Nanobody variants against a sensory rhodopsin transducer

A lysine on a helix stands out in this binding site, which is otherwise made of strands and loops. It belongs to the target, the sensory rhodopsin transducer from Thermotogales, whose sequence here may represent one domain. The binder is a nanobody (VHH). All structures and binding effects below are computed, and only experiments could confirm them.

Target sequence: MNGARKWFFPDGYIPNGKRGYLVSHESLCIMNTGDETAKIRITFLFEDSKPVVHEVEISPMKSLHLRLDKLGIPKCKPYSIMAESNVPVVMQLSRLDVGKNHYTLMTTIGYWEE

Starting nanobody: EVQLVESGGGVVQPGGSLRLSCAASGFTFEDYEMSWVRQAPGKGPEWVSSIIGDASAKLYADSVKGRFTISRDNSKNTLYLQMNSLRPEDTALYYCAKESDDSDLRFWYSSQGTLVTVSS

Backbone model:
């Protein structure tokens, strides 16, 4: 009902800088407004290595903020995200990139199909 | 003091099942994402599965999807991993891991682990 089953984020990147308590990271944010558990296959595509695949389950009427830097995704290496869900969900990607001379926060809703 | 004590490992034939348990203490268990990480002989640590504090979301590595189920009982401060359809490549030392309070670190491990050996 709400959202889509296929989502794409072409520009993924986990920076490794920090400044005080702030640590650079990237989060994939997912919300399930349906009445079934969302089962989501998330594929990370890299320029020069094999894809990495993770599975995610999210209960009905729940939000998940998935820290990609905590899932073994290589830091400082560009990737893209393709996600497929059994039920419609909504997805957003956010990145905090901090270091000595910068504070950058970026967020984008995903490109979706169906 | 954070303590994580794993149990339930053993020797099993391919296709068999085991249920791992992790008793947790020294922190408010339900506030933390918990994970299973495994280390096969001669290899680095490999993340297996995670579950958020209220168990409303679970994550699995592709290598274990459909075979392993993570769960938690917050009233008993216990994390579980049900492992079905075990394969020789699942042979490893399995660690219970707590979400780190330090955002530079992914996990906090115990040093113990529980050994799972899958051999025919």
């Amino acid at each position: 009902m709400n959202g889509a089953r296929k989502w794409f984020f072409p520009d993924g990147y986990i920076p490794n800088g920090k400044r005080g308590y702030l640590v650079s990271h990237e989060s994939l944010c997912i919300m399930n407004t349906g009445d079934e558990t969302a089962k989501i296959r998330i594929t990370f595509l890299f320029e020069d290595s094999k894809p990495v695949v993770h599975e995610v389950e999210i209960s009905p009427m729940k939000s998940l903020h998935l820290r990609l830097d905590k899932l073994g995704i290589p830091k400082c290496k560009p990737y893209s995200i393709m996600a497929e869900s059994n039920v419609p969900v909504v997805m957003q990607l956010s990145r905090l990139d901090v270091g000595k001379n910068h504070y950058t926060l970026m967020t984008t809703i995903g490109y979706w199909e169906e | 003091e954070v303590q994580l004590v794993e149990s339930g490992g053993g020797v099993v034939q391919p296709g068999g099942s085991l249920r791992l348990s992790c008793a947790a203490s020294g922190f408010t268990f339900e506030d933390y994402e918990m994970s299973w990480v495994r280390q096969a002989p001669g290899k680095g640590p490999e993340w297996v599965s995670s579950i958020i504090g209220d168990a409303s979301a679970k994550l699995y590595a592709d290598s274990v999807k459909g075979r392993f189920t993570i769960s938690r009982d917050n009233s008993k401060n216990t994390l579980y991993l049900q492992m079905n359809s075990l394969r020789p490549e699942d042979t490893a030392l399995y660690y219970c891991a707590k979400e780190s309070d330090d955002s530079d670190l992914r996990f906090w491990y115990s040093s113990q682990g529980t050994l799972v050996t899958v051999s025919s």

Numbering runs sequentially along each chain and follows no antibody scheme. In the starting model, binder residues 56 to 62, in CDR2 and the framework after it, pair backbone to backbone with the target between Val53 and Ser59. CDR3 reaches the helical lysine, Lys70, and the target's loop residue Lys18. Each candidate is built on the running best, initially this starting design, and compared with it.

1. Asp54Asn + Leu59Trp is expected to hurt. In the binder, Asp54 of CDR2 forms a salt bridge with target Lys62, while Leu59 rests on a hydrophobic patch of target Val56, Leu66 and Leu71. The candidate has no reliable modelled pose. The lost charge or an indole too large for the patch could be responsible.

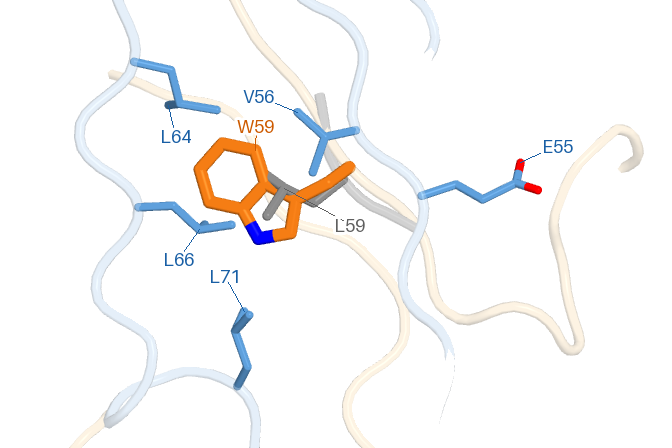
Leu59Trp is shown near target Val56, Leu66 and Leu71, with the old side chain in gray, the new one in orange and target residues in blue. Only one of the repeated predictions is pictured each time, with dashes for its possible hydrogen bonds; the text counts only contacts that most of the models share.

2. Leu59Met alone underperforms in silico. Methionine is still hydrophobic, but it is unbranched and more flexible than leucine. Its contacts cannot be assigned with confidence, though the result suggests that the target's patch is sensitive to shape as well as hydrophobicity.

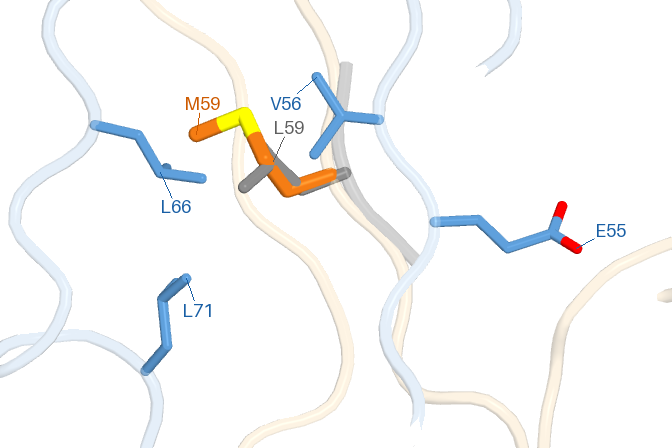
Leu59Met is shown with target Glu55, Val56, Leu66 and Leu71.

3. For Leu59Ile + Asp104Phe, the predicted effect is negative. Isoleucine moves the branch point of the side chain facing the patch, and phenylalanine removes the CDR3 carboxylate that pairs with target Lys18. The binder's placement becomes uncertain, and either mutation may contribute.

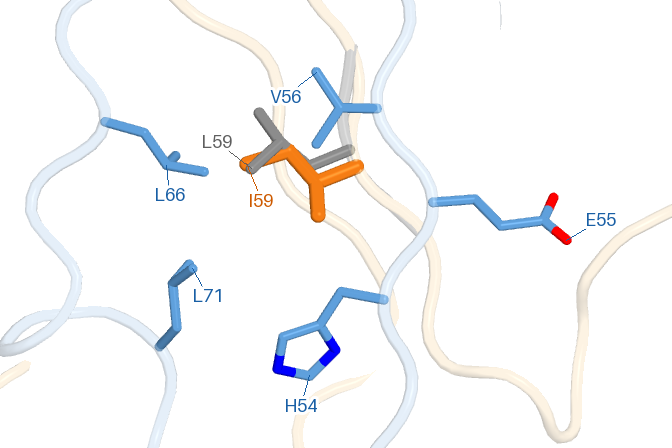
Leu59Ile appears beside target Val56, Leu66 and Leu71.

4. Asp104Tyr + Arg106Leu is predicted to be damaging. Binder Arg106, also in CDR3, lies against target Lys70 and Leu71 and hydrogen bonds to the Lys70 backbone. A leucine side chain cannot make that bond, nor can tyrosine replace the salt bridge to Lys18. No dependable pose emerges to show which loss matters more.

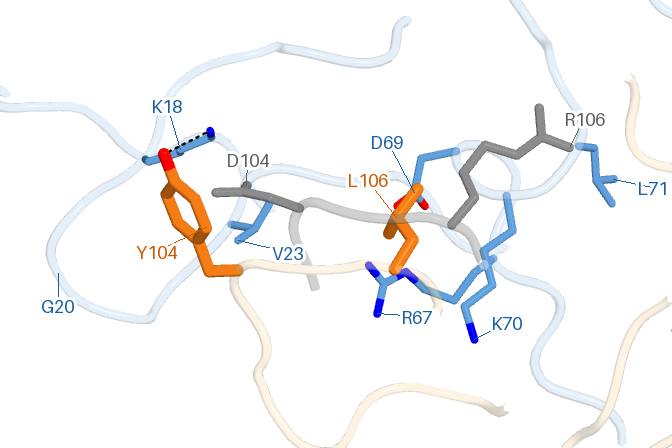
Arg106Leu and Asp104Tyr are drawn with target residues including Lys18, Lys70 and Leu71.

5. Asp104Asn is expected to hurt. Asparagine nearly matches aspartate in size and can still form hydrogen bonds, but it is neutral. Although the new contacts are unresolved, this single change suggests that the negative charge facing target Lys18 matters.

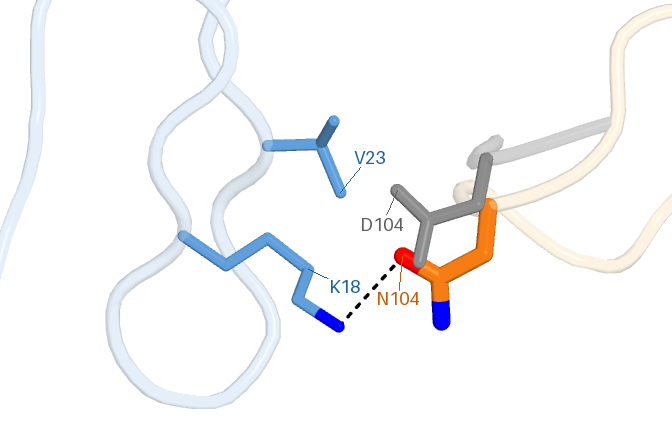
Asp104Asn is shown with target Lys18 and Val23.

6. With Asp54Arg + Ser56Gly, the candidate underperforms in silico. Binder Ser56, in CDR2, hydrogen bonds through its backbone to target Ser59 and leans on Lys62. Arginine puts a positive charge where Asp54 attracts that lysine, and glycine may loosen the paired backbone. Both explanations are inferences, since the complex is not modelled reliably.

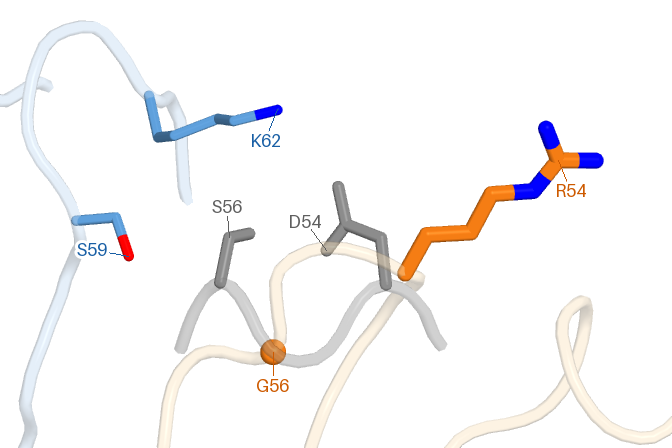
Ser56Gly and Asp54Arg are laid onto the earlier design's pose beside target Ser59 and Lys62.

7. The predicted effect of Asp104Trp + Phe107Asp is negative. Tryptophan gives up the charge that pairs with target Lys18, while the new aspartate replaces a CDR3 phenylalanine that only grazes target Lys70. The binding geometry is uncertain, but an acid at 107 does not appear to rescue this replacement at 104.

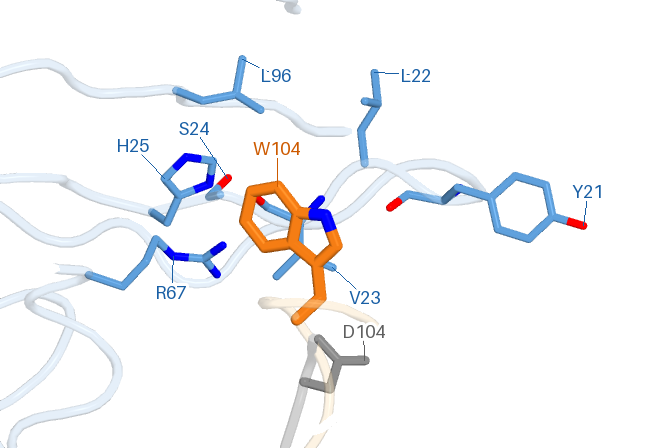
Asp104Trp is overlaid on the earlier design's pose near target Tyr21, Val23, His25 and Arg67.

8. Ser56Leu + Glu99Trp is predicted to be damaging. Leucine enlarges the residue beside target Ser59 and Lys62, and tryptophan removes the acid at the base of CDR3 that forms a salt bridge with target Lys70. Without a trustworthy pose, the cause stays open. The starting design is still the running best.

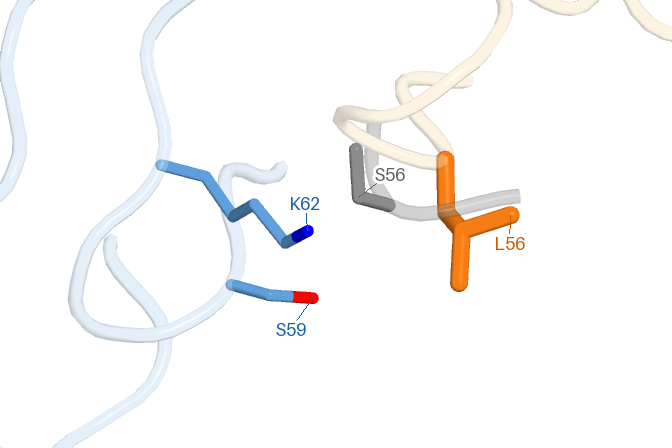
Ser56Leu is shown with target Ser59 and Lys62.

9. Ser103Asp + Trp108Asp is expected to help greatly. In CDR3, Ser103 only brushes target Tyr21 and Val23, whereas Asp103 forms salt bridges with target Arg67 and Lys70 and a backbone hydrogen bond to Lys70. Binder Glu99 loses its own bridge to that lysine. Position 108 makes no lasting target contact before or after. An acid engaging both basic residues is the likelier source of the gain, although the mutations are not tested separately. Both enter the running best.

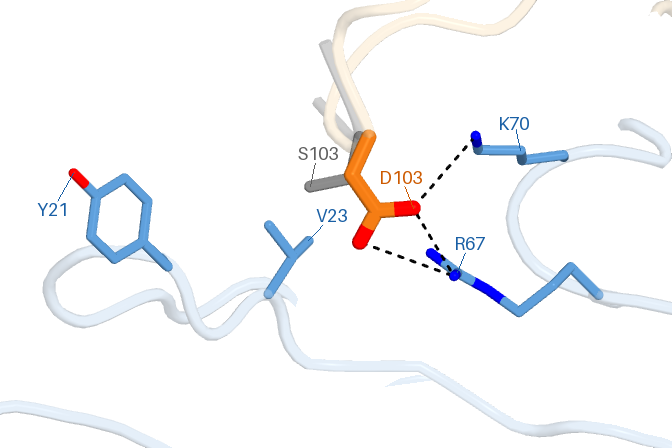
Ser103Asp is drawn with target Tyr21, Val23, Arg67 and Lys70.

10. Ser56Thr + Asp103Glu underperforms by a wide margin in silico. Threonine adds a branch next to the backbone that pairs with target Ser59. Glutamate keeps the charge facing Arg67 and Lys70 but carries it one methylene farther out. The model settles on no clear arrangement, so geometry at either position could be the problem.

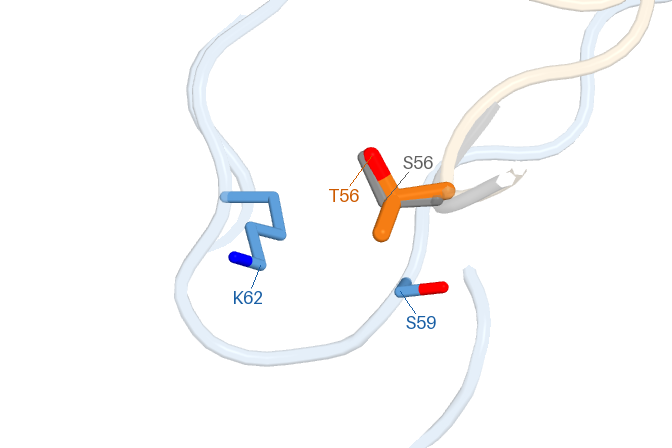
Ser56Thr appears beside target Ser59 and Lys62.

11. Asp54Trp has a strongly negative predicted effect. A small acid paired with target Lys62 becomes a bulky aromatic residue, and the binder can no longer be placed with confidence. The indole may fit poorly in this part of CDR2, so the result need not reflect the lost salt bridge alone.

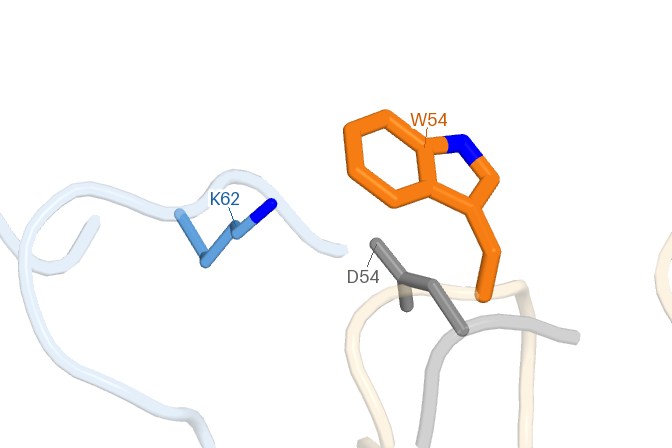
Asp54Trp is laid onto the earlier design's pose next to target Lys62.

12. Leu105Lys is predicted to be advantageous. Both the old and the new CDR3 side chains make only marginal contact with target Lys70, so the contacts do not explain the gain. Lysine may simply suit a position exposed to water better than leucine does. The running best now carries Asp103, Lys105 and Asp108.

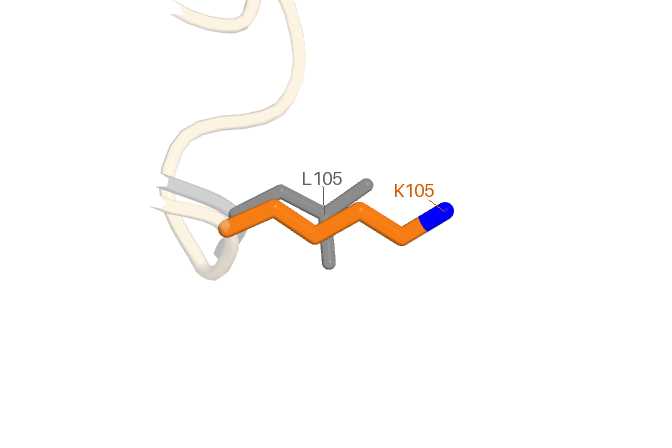
Leu105Lys is shown with no target residue close enough to be drawn.

13. Arg106Met is expected to hurt badly. Methionine could in principle imitate the way arginine's long chain lies against target Lys70 and Leu71, but its side chain cannot donate the hydrogen bond to the Lys70 backbone. The pose is unresolved, and the missing guanidinium group is a plausible cause.

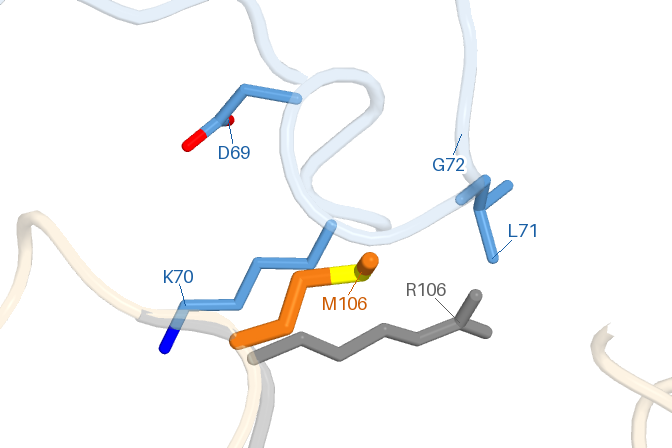
Arg106Met is drawn with target Asp69, Lys70, Leu71 and Gly72.

14. Arg106Pro is predicted to be severely damaging. Proline still touches target Lys70, but the hydrogen bond to its backbone and the contact with Leu71 disappear. Binder Asp103 also loses its salt bridge to Lys70, which suggests that Arg106 helps position the neighbouring part of CDR3, or that proline distorts it.

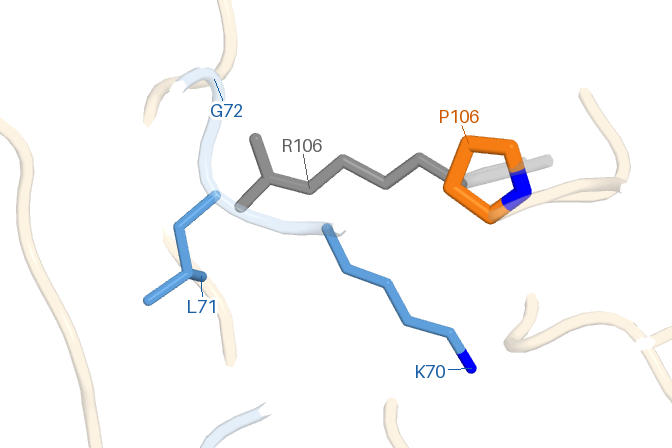
Arg106Pro is shown with target Lys70, Leu71 and Gly72.

15. For Ile52Pro + Asp103Lys, the predicted effect is large and negative. In the running best, Asp103 touches target Val23, makes a backbone hydrogen bond to Arg67, and bridges Arg67 and Lys70. Lysine would face those basic residues with a like charge. Binder Ile52 hardly reaches target Leu64, but proline there could disturb CDR2. No reliable structure separates these possibilities.

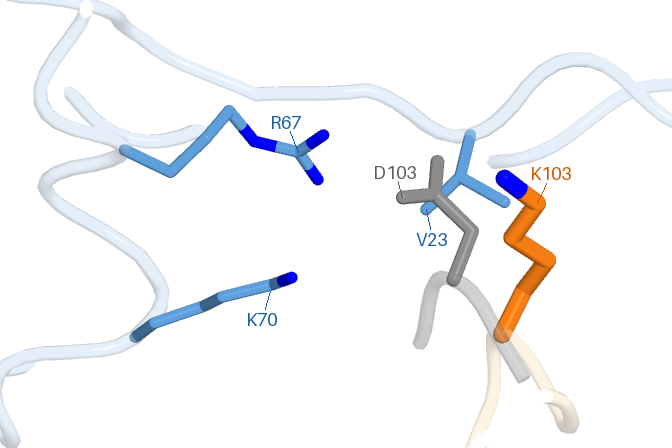
Asp103Lys appears with target Val23, Arg67 and Lys70.

16. Glu33Trp + Ser56Tyr outperforms the running best in silico. Glu33, in CDR1, has no consistent target contact, whereas Trp33 lies against target Leu64 and Leu66, extending the hydrophobic interface. Tyr56 keeps the backbone bonds to Ser59 and the contact with Lys62, and adds a hydrogen bond to the backbone of target Ser63. Either mutation could supply the gain, which comes despite the loss of the salt bridge between binder Asp54 and Lys62. Both are carried forward.

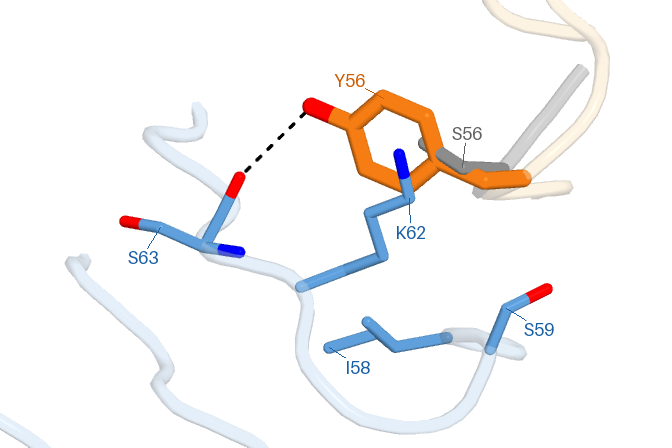
Ser56Tyr is drawn with target Ile58, Ser59, Lys62 and Ser63.

17. Asp103Thr + Asp104Pro is expected to hurt substantially. It removes both CDR3 carboxylates that form salt bridges, one with target Arg67 and Lys70 and the other with Lys18. Proline also restricts the loop's backbone. The new contacts are uncertain, but lost charge pairing would fit the other neutral replacements at 104.

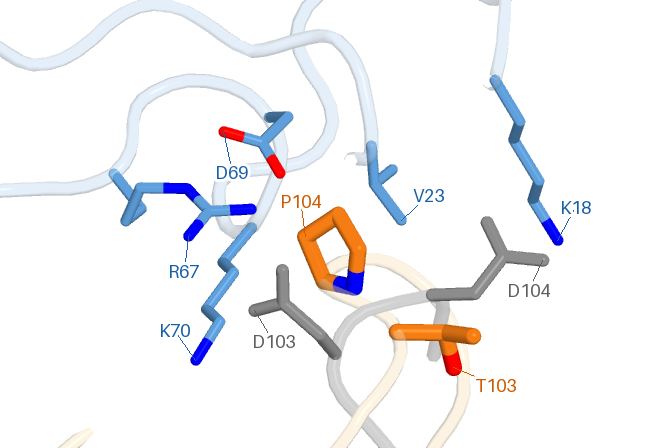
Asp103Thr and Asp104Pro are shown near target Lys18, Val23, Arg67 and Lys70.

18. Tyr56Glu + Lys105Gln is predicted to be highly damaging. Glutamate removes the aromatic side chain that rests on target Lys62 and reaches Ser63, while glutamine neutralizes a residue with little target contact. Both make the binder more negative. No credible pose results, and any attraction between Glu56 and Lys62 appears insufficient to offset the changes.

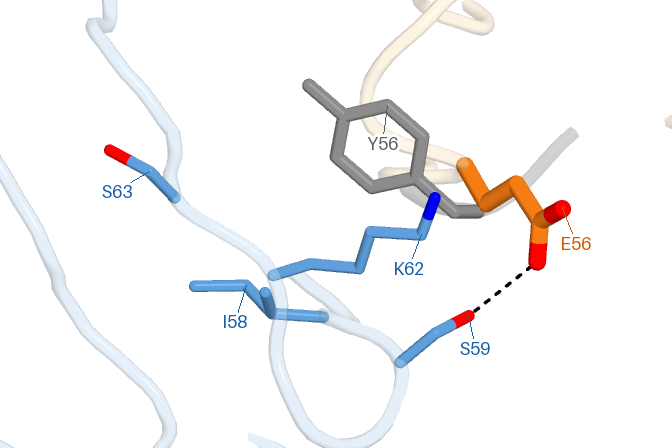
Tyr56Glu appears beside target Ile58, Ser59, Lys62 and Ser63.

The overall best is candidate 16, which carries Glu33Trp + Ser56Tyr + Ser103Asp + Leu105Lys + Trp108Asp. It far outperforms the starting design in silico, and its interface is predicted with confidence.

Final nanobody: EVQLVESGGGVVQPGGSLRLSCAASGFTFEDYWMSWVRQAPGKGPEWVSSIIGDAYAKLYADSVKGRFTISRDNSKNTLYLQMNSLRPEDTALYYCAKESDDDDKRFDYSSQGTLVTVSS

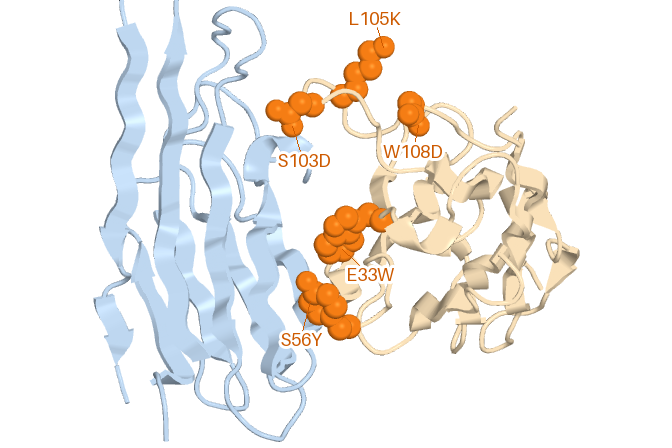
The whole final complex is shown with the target in pale blue, the binder in pale orange and the side chains that differ from the start as orange spheres.

The predictions favor a binder that pairs with the target's strand and covers the hydrophobic surface beside it. Binder Tyr56, Lys58, Tyr60 and Asp62 make backbone hydrogen bonds with target Ser59, Glu57, Glu55 and Val53, respectively. Binder Asp62 and Lys65 add salt bridges to Arg41 and Glu55, and Trp47 rests on His54, although no candidate tests these three positions. Leucine is preferred at 59, against target Val56, Leu66 and Leu71, where even methionine is expected to hurt. Aromatic residues at 33 and 56 are favored as a pair, with tryptophan covering Leu64 and Leu66 and tyrosine reaching Ser63.

In CDR3, the predictions favor short acids facing the target's basic residues: Asp103 for Arg67 and Lys70, and Asp104 for Lys18. They also favor Arg106, which combines packing with a hydrogen bond to the Lys70 backbone. Charged residues are accommodated at 105 and 108, where there is little or no target contact. The changes to avoid on this evidence are neutralizing or reversing the acids at 103 and 104, replacing Leu59 or Arg106, and putting tryptophan at 54.